# Designing a minibinder for an integrase SAM-like N-terminal domain-containing protein

Target sequence, from Acidobacteriota: MARTIFQTKTSSINRATKAVAATDVSAYCPDLDTWPRSWMGLEKDLPAGEQLLACFRPFIEHLASSTLSRKTIRRHVDNLWMLGGEIIRGLHYDPSLRKMPADRLLRNVIHEDGGPLVHNGSEEQQRSFDSTCRKFHRFLTQSQR

Starting binder: QERVSYAESLGGGGYSEEADIRELRRYLESLIEYVKNNPPSERMLKWFKLLKRALEGYPSSPEVEELLKRVQAYINYLEEKLRQQ

Predicted complex (target, then binder):
């Protein structure tokens, strides 16, 4: 919304754009900093969860600054929480993954056609989840150098 | 929705090898159902390979060996189908 009006003030735009982006993320996920603790099964899952959150932040900022509707952004954010949960849950069943960098964990589970199979998800929930994972995969591949 | 505990919400009760193996069996059944209803894909193959690695981390037992055989059969099936594409 605000971006369509003021491409003419460089320094004010830069400061306002940063403040808007930070506010937009808080509006969609005010609980973002609690995600690692909401994912963990054991305290030793926290470092992986915090690193994974650091991977998610640029994508959440990207969503918050996009032209997508608020409802659609909220759906993607909810699906990202589920994605983190599925990744961190997997550490219990394969503890060697706790040593893997979070960006590698993430790239191992999201693909051009979707993400992991979500436990207890309906077919409709899986389709919605995969849509978010495809968008995230695209974001990551376009951001790579 | 409140995001309080993802692991507990999915039945993350007590820790035991028996509980873990029961949950991995349940997950295998969900993967199999997905394969029945969707075209083969590289990500499906990766799901089964990850499940194989997880199961290989548990002590050998008749149940673990049975699950590993089922997982390997699906890996072989998916590899063949993907080669035919």
């Amino acid at each position: 919304m605000a971006r369509t009006i003021f491409q003419t003030k460089t320094s004010s735009i830069n400061r306002a754009t940063k403040a808007v982006a930070a506010t937009d993320v808080s509006a969609y996920c005010p609980d973002l900093d609690t995600w690692p603790r909401s994912w963990m099964g054991l305290e030793k899952d926290l470092p992986a969860g915090e690193q994974l959150l650091a991977c998610f932040r640029p994508f959440i900022e990207h969503l918050a600054s996009s032209t997508l509707s608020r409802k659609t952004i909220r759906r993607h954010v909810d699906n990202l929480w589920m994605l983190g949960g599925e990744i961190i849950r997997g550490l219990h069943y394969d503890p060697s993954l706790r040593k893997m960098p979070a960006d590698r964990l993430l790239r191992n589970v999201i693909h051009e056609d979707g993400g992991p199979l979500v436990h207890n998800g309906s077919e409709e929930q899986q389709r919605s989840f995969d849509s978010t994972c495809r968008k995230f995969h695209r974001f990551l591949t376009q951001s790579q150098r | 929705q409140e995001r309080v505990s993802y692991a507990e919400s999915l039945g993350g009760g007590g820790y035991s090898e028996e509980a873990d193996i029961r949950e991995l069996r349940r997950y295998l059944e969900s993967l199999i159902e997905y394969v029945k209803n969707n075209p083969p894909s590289e990500r499906m193959l990766k799901w089964f390979k990850l499940l194989k690695r997880a199961l290989e981390g548990y002590p050998s037992s008749p149940e673990v060996e049975e699950l590993l055989k089922r997982v390997q059969a699906y890996i072989n099936y998916l590899e063949e189908k993907l080669r035919q594409q």

All structures and binding effects described here come from prediction, not measurement.

## 1. R26W

Binder R26, in helix 2, hydrogen-bonds to target N120. With R26W, the complex is likely about as tight as with the starting design, which remains the current lead. W26 packs against target H119, while binder Y27 loses that contact, so the ring seems to trade interactions without adding any.

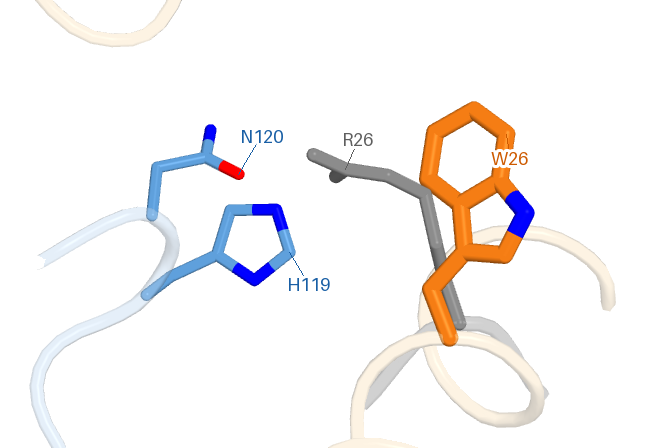
R26W near target H119 and N120, with the old side chain gray, the new one orange and target residues blue. These views use one predicted model apiece and draw its polar contacts as dashes; the text counts only contacts that most of the models share.

## 2. L10F, D20H, R26I, R43E

Binder L10 (helix 1) touches target R89 and H119, D20 (helix 2) hydrogen-bonds to H92, and R26 bonds to N120. Binder R43 (helix 3) forms salt bridges with target D113 and D130. Predicted engagement falls sharply relative to the current lead. No reliable pose emerges. Placing glutamate beside two aspartates is a plausible cause, though it is not isolated here.

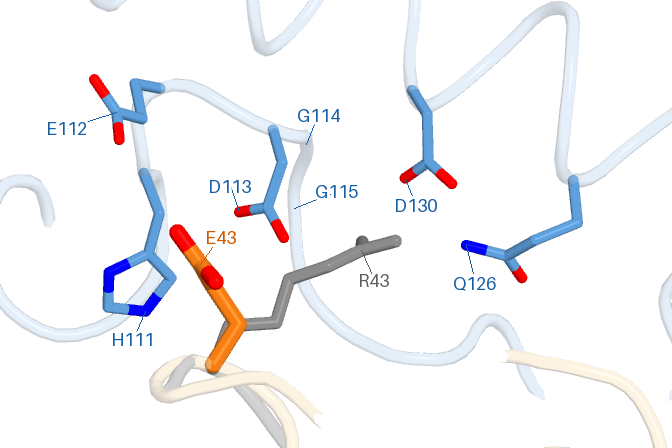
R43E, laid onto the earlier pose, near target D113 and D130.

## 3. V4P, Y34E, K46F, W47K

Binder V4, in the opening loop, grazes target S38. Y34 (helix 2) and W47 (helix 3) pack against target L117, W47 also against P116, and K46 contacts N108 and H111. Calculations indicate that these changes strongly disfavor complex formation. The pose shifts: F46 lies against target H111, D113 and G114, but E34 and K47 find no stable partners. Charged groups are probably poor replacements for rings covering a hydrophobic patch.

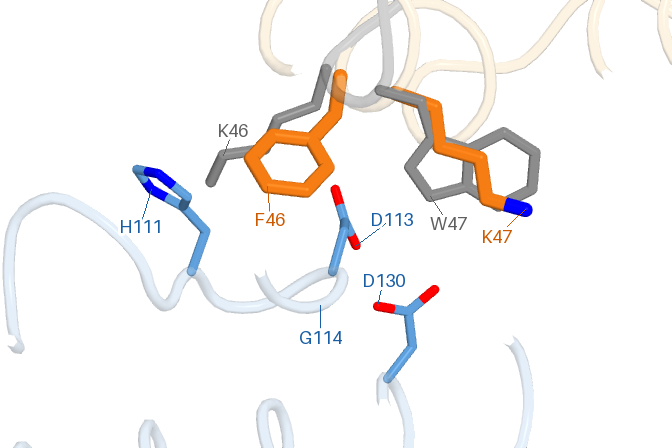
K46F and W47K near target H111, D113, G114 and D130, with the old binder laid onto the new pose.

## 4. Y15F, A19G, R26E, W47K

Binder Y15, in a loop, hydrogen-bonds to the backbone of target G41, while A19 in helix 2 has no regular partner. R26 and W47 contact target N120 and P116/L117, respectively. Next to the current lead, this candidate is predicted to bind far worse. Its placement is uncertain. Losing the tyrosine hydroxyl or the tryptophan ring could contribute, as could glycine's tendency to weaken helices.

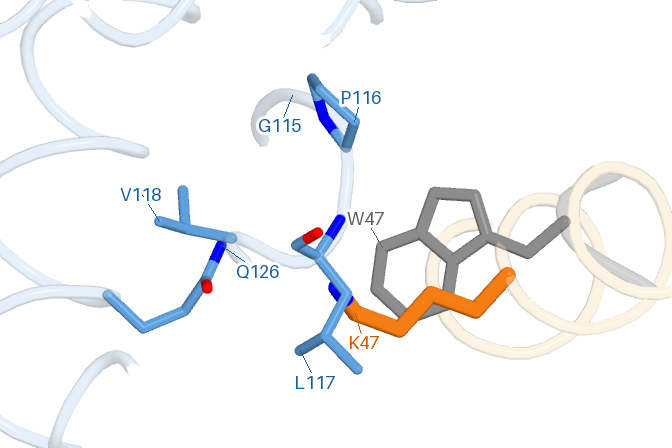
W47K, laid onto the earlier pose, near target P116 and L117.

## 5. L10F, Y15K, R43F

Binder L10 rests on target R89 and H119, Y15 bonds to G41, and R43 pairs with D113 and D130. The resulting complex is likely much looser than with the current lead. The candidate has no dependable pose. Phenylalanine cannot form arginine's salt bridges, although the other changes may share the blame.

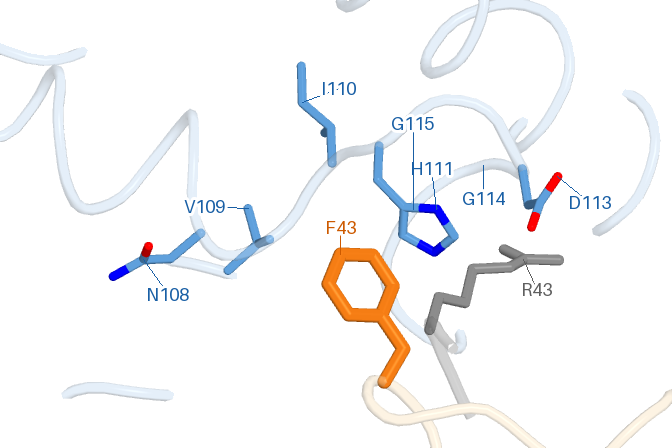
R43F near target H111, D113, G114 and G115.

## 6. R43Q

Besides its salt bridges, binder R43 packs against target H111, D113 and G114 and hydrogen-bonds to the G115 backbone. R43Q greatly reduces predicted engagement. This change alone leaves no trustworthy pose. Glutamine can still donate hydrogen bonds, so the site appears to need arginine's charge, its reach, or both.

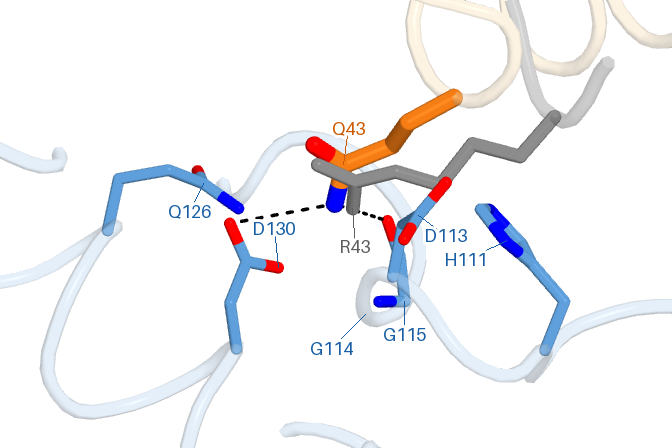
R43Q near target D113, G115 and D130.

## 7. S5N, D20P, R43E, R53K

Binder S5 (opening loop) and R53 (helix 3) only brush target S38 and D94, respectively. D20 contacts target H92 and Y93, and R43 bridges D113 and D130. In the calculations, the combination heavily disfavors binding. No convincing pose is found. Losing R43 could suffice, and proline may also distort helix 2.

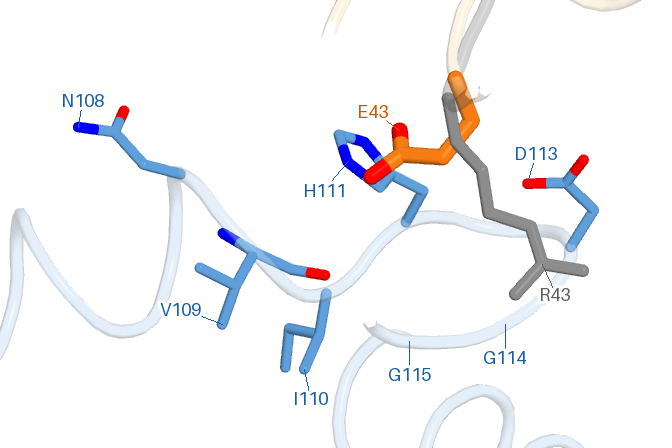
R43E, laid onto the earlier pose, near target H111, D113 and G115.

## 8. R43E

This candidate only reverses the charge of binder R43, the partner of target D113 and D130. It is expected to bind much worse than the current lead. The pose again becomes unreliable, probably because attraction turns into repulsion. R43E could thus account for candidates 2 and 7, which tell us little about their other changes.

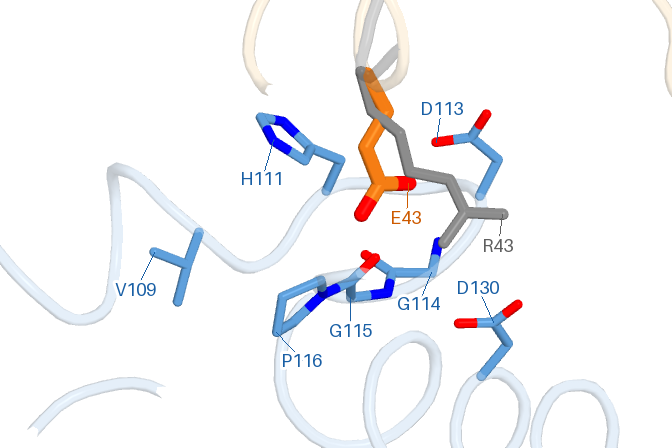
R43E, laid onto the earlier pose, near target D113, G115 and D130.

## 9. S30Q

Binder S30, in helix 2, makes only glancing contact with target L117. The complex bearing S30Q is likely tighter, and this candidate becomes the current lead. Q30 packs against target L117 and H119 and hydrogen-bonds to the backbones of V118 and N120. Binder Y27 also gains a bond to the L117 backbone, though some packing is lost elsewhere. The longer side chain apparently brings an amide to backbone groups that serine cannot reach.

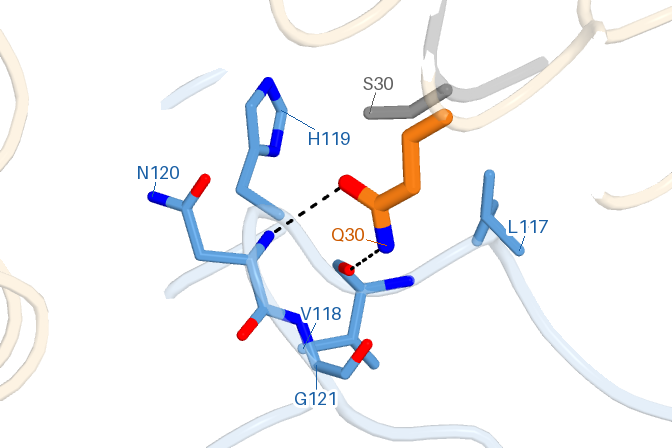
S30Q beside target L117, V118, H119 and N120.

## 10. V4I, Y34E, W47K

Binder V4 sits at the edge of target S38, while Y34 and W47 cover the P116/L117 patch. Modelled engagement drops far below that of the current lead. The binder moves, E34 has no lasting contact, and K47 forms a salt bridge with target E123. That pairing seemingly cannot repay the lost aromatic packing and the loss of binder E23's salt bridge with target R89.

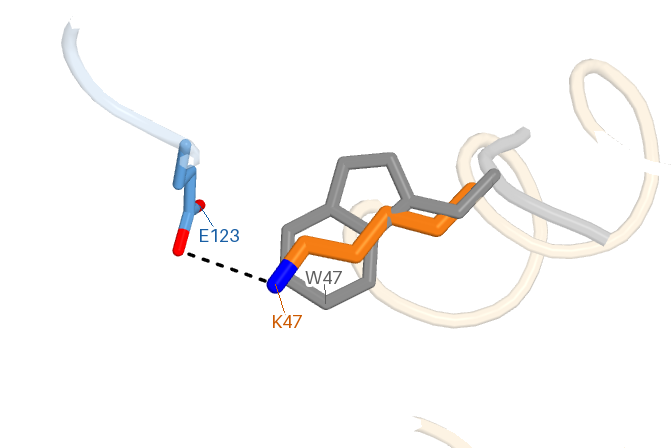
W47K near target E123, with the old binder laid onto the new pose.

## 11. R53K

In the current lead, binder R53 forms a salt bridge with target D94. Calculations indicate that R53K is roughly neutral toward complex formation, and it is not carried forward. K53 keeps the bridge and packs against D94, suggesting that either positive side chain serves here.

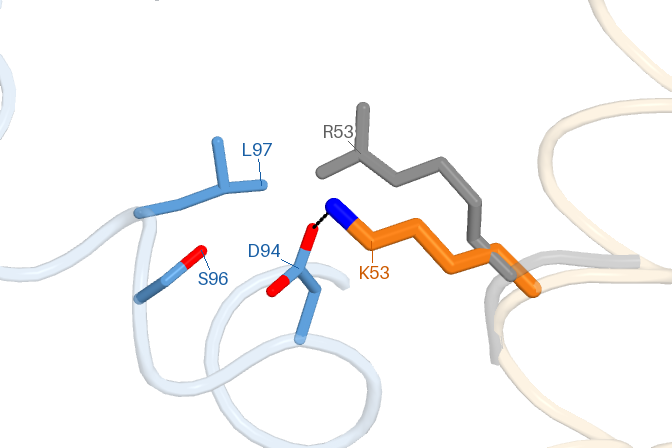
R53K near target D94, S96 and L97.

## 12. R26Y

Binder R26 now packs against target N120. Next to the current lead, the R26Y variant is predicted to bind worse. Y26 gains a hydrogen bond to N120, but binder Q30 loses its contacts with target L117 and V118, and E23 leaves H119. These contacts do not clearly explain the decline, and bulk alone is an unlikely cause, since tryptophan was tolerated in the starting design.

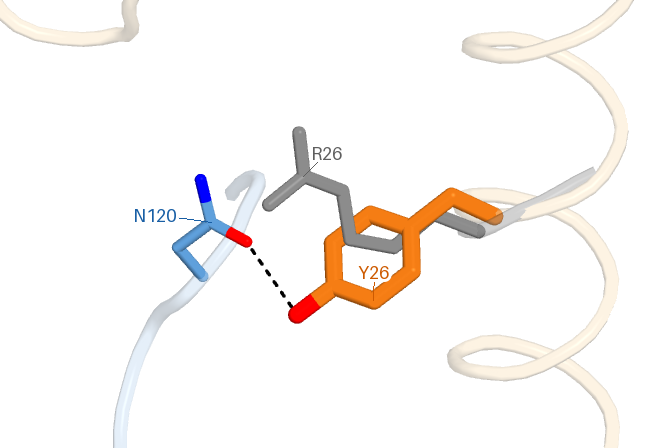
R26Y beside target N120.

## 13. R3M, R43K, K46N

Binder R3, in the opening loop, forms salt bridges with target D31 and D78 and packs against W35 and W81. R43 pairs with target D113 and D130, and K46 contacts N108 and H111. With these changes, the complex is likely far looser than with the current lead. M3 has no persistent contact. K43 keeps the D130 salt bridge but loses the one to D113, while N46 hydrogen-bonds to N108 and H111. Losing either arginine's network could explain the drop.

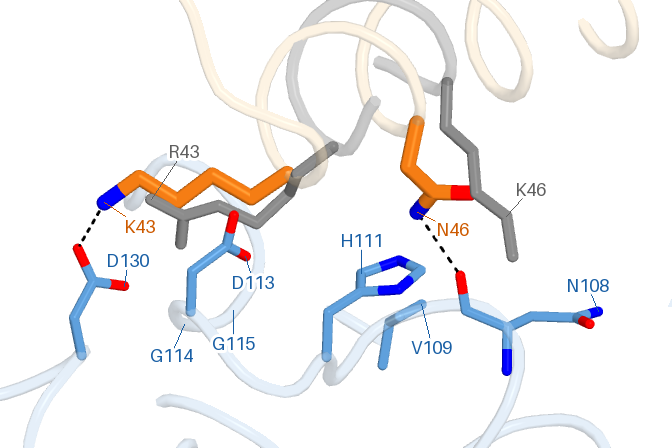
R43K and K46N near target N108, H111, D113 and D130.

## 14. D20I, L24M, Y58K

These binder positions surround target Y93. In helix 2, D20 and L24 pack against it, D20 also bonding to H92, while loop residue Y58 just skims it. Predicted engagement improves, making this candidate the current lead. I20 packs against H92 and Y93, M24 stays on Y93, and K58 hydrogen-bonds to its backbone. Binder E23 and Y27 also settle onto Y93. Fuller enclosure of this ring may explain the gain, though no change is isolated. The contacts lost in candidate 12 disappear here too, so they seem dispensable.

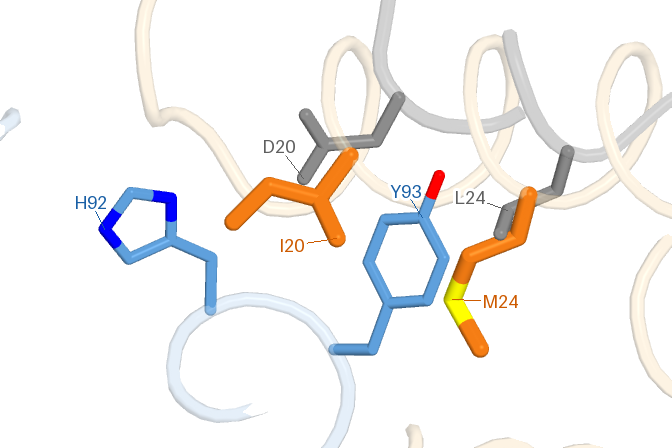
D20I and L24M beside target H92 and Y93.

## 15. A7E, W47K, A54Q

Binder A7, in helix 1, lies loosely near target S38, M40, G41 and R89. W47 packs on target P116 and L117 and bonds to the G115 backbone, while A54 (helix 3) touches Y93 and D94. Calculations indicate that the trio strongly disfavors complex formation. The pose changes, with E7 and K47 making only marginal contacts and Q54 moving to target G115–L117. Every W47K candidate fares badly, which implicates the tryptophan, although that change is never tested alone.

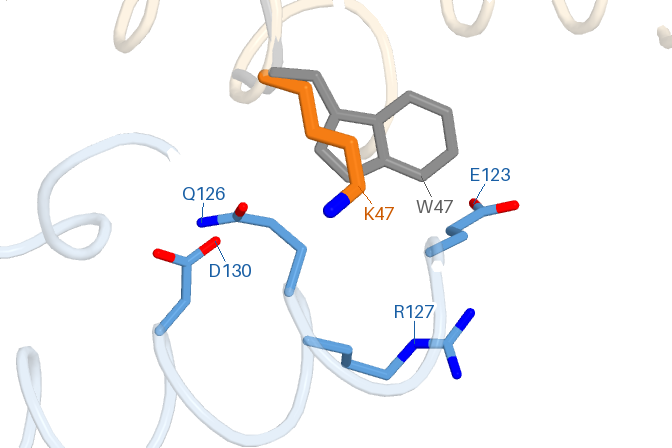
W47K near target E123, Q126, R127 and D130, with the old binder laid onto the new pose.

## 16. V4P, S5N, L10T, Y74W

Binder V4 and S5 lightly touch target S38, L10 packs against H119, and Y74 in helix 4 has no consistent target contact. This candidate is predicted to bind better than the current lead and replaces it. P4 packs on target W81, N5 hydrogen-bonds to the M40 backbone, and T10 bonds to R89 and, through its own backbone, to N120. W74 still has no steady partner. The added contacts near the binder's N-terminus plausibly help, but credit cannot be divided among the changes.

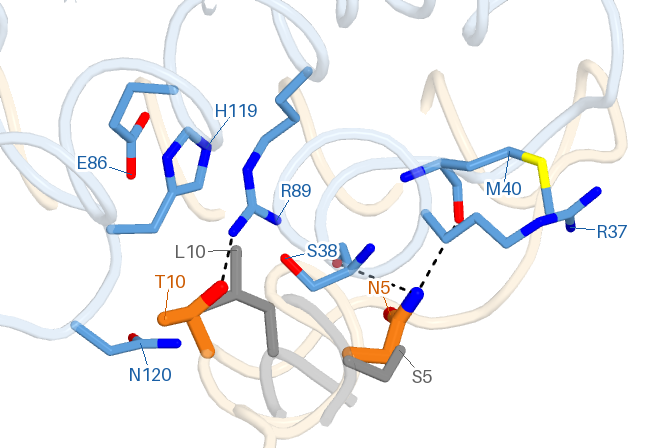
L10T and S5N near target S38, M40, R89 and N120.

## What this target wants from a binder

The best design carries V4P, S5N, L10T, D20I, L24M, S30Q, Y58K and Y74W. It is predicted to bind far better than the starting design, with a confidently modelled interface.

Final binder: QERPNYAESTGGGGYSEEAIIREMRRYLEQLIEYVKNNPPSERMLKWFKLLKRALEGKPSSPEVEELLKRVQAWINYLEEKLRQQ

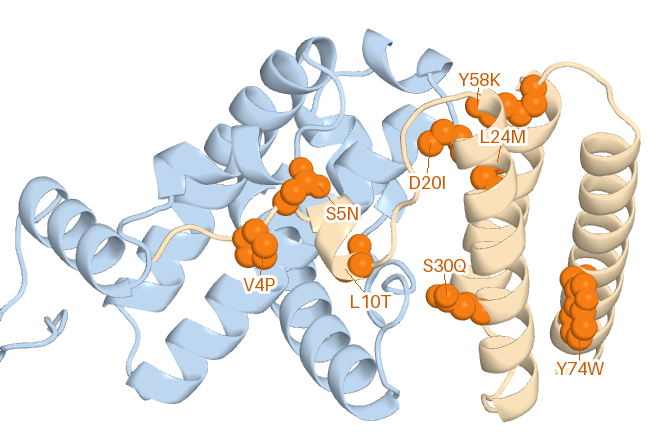
The final complex, with the target pale blue, the binder pale orange and side chains that differ from the start as orange spheres.

The predictions favor arginine at binder position 43, facing target D113 and D130, and glutamine at 30, reaching the backbone around target N120. Single changes support both choices. Evidence from combined changes favors keeping R3 against target D31 and D78, and aromatic Y34 and W47 on the P116/L117 patch.

Around target H92 and Y93, the favored arrangement is nonpolar I20 and M24, with K58 bonding to the backbone. Near the binder's N-terminus, it is P4 against target W81, with small polar N5 and T10 supplying hydrogen bonds. Binder Y6 on target W39 and W81, E23 paired with R89, and Y27 on Y93, L117 and H119 also carry the modelled interface, though they are never varied.

Position 53 accepts arginine or lysine, and position 26 gains nothing from the rings tried. Above all, the predictions argue against removing or reversing the charge at 43, and against replacing the aromatic cover of target L117 with charged side chains.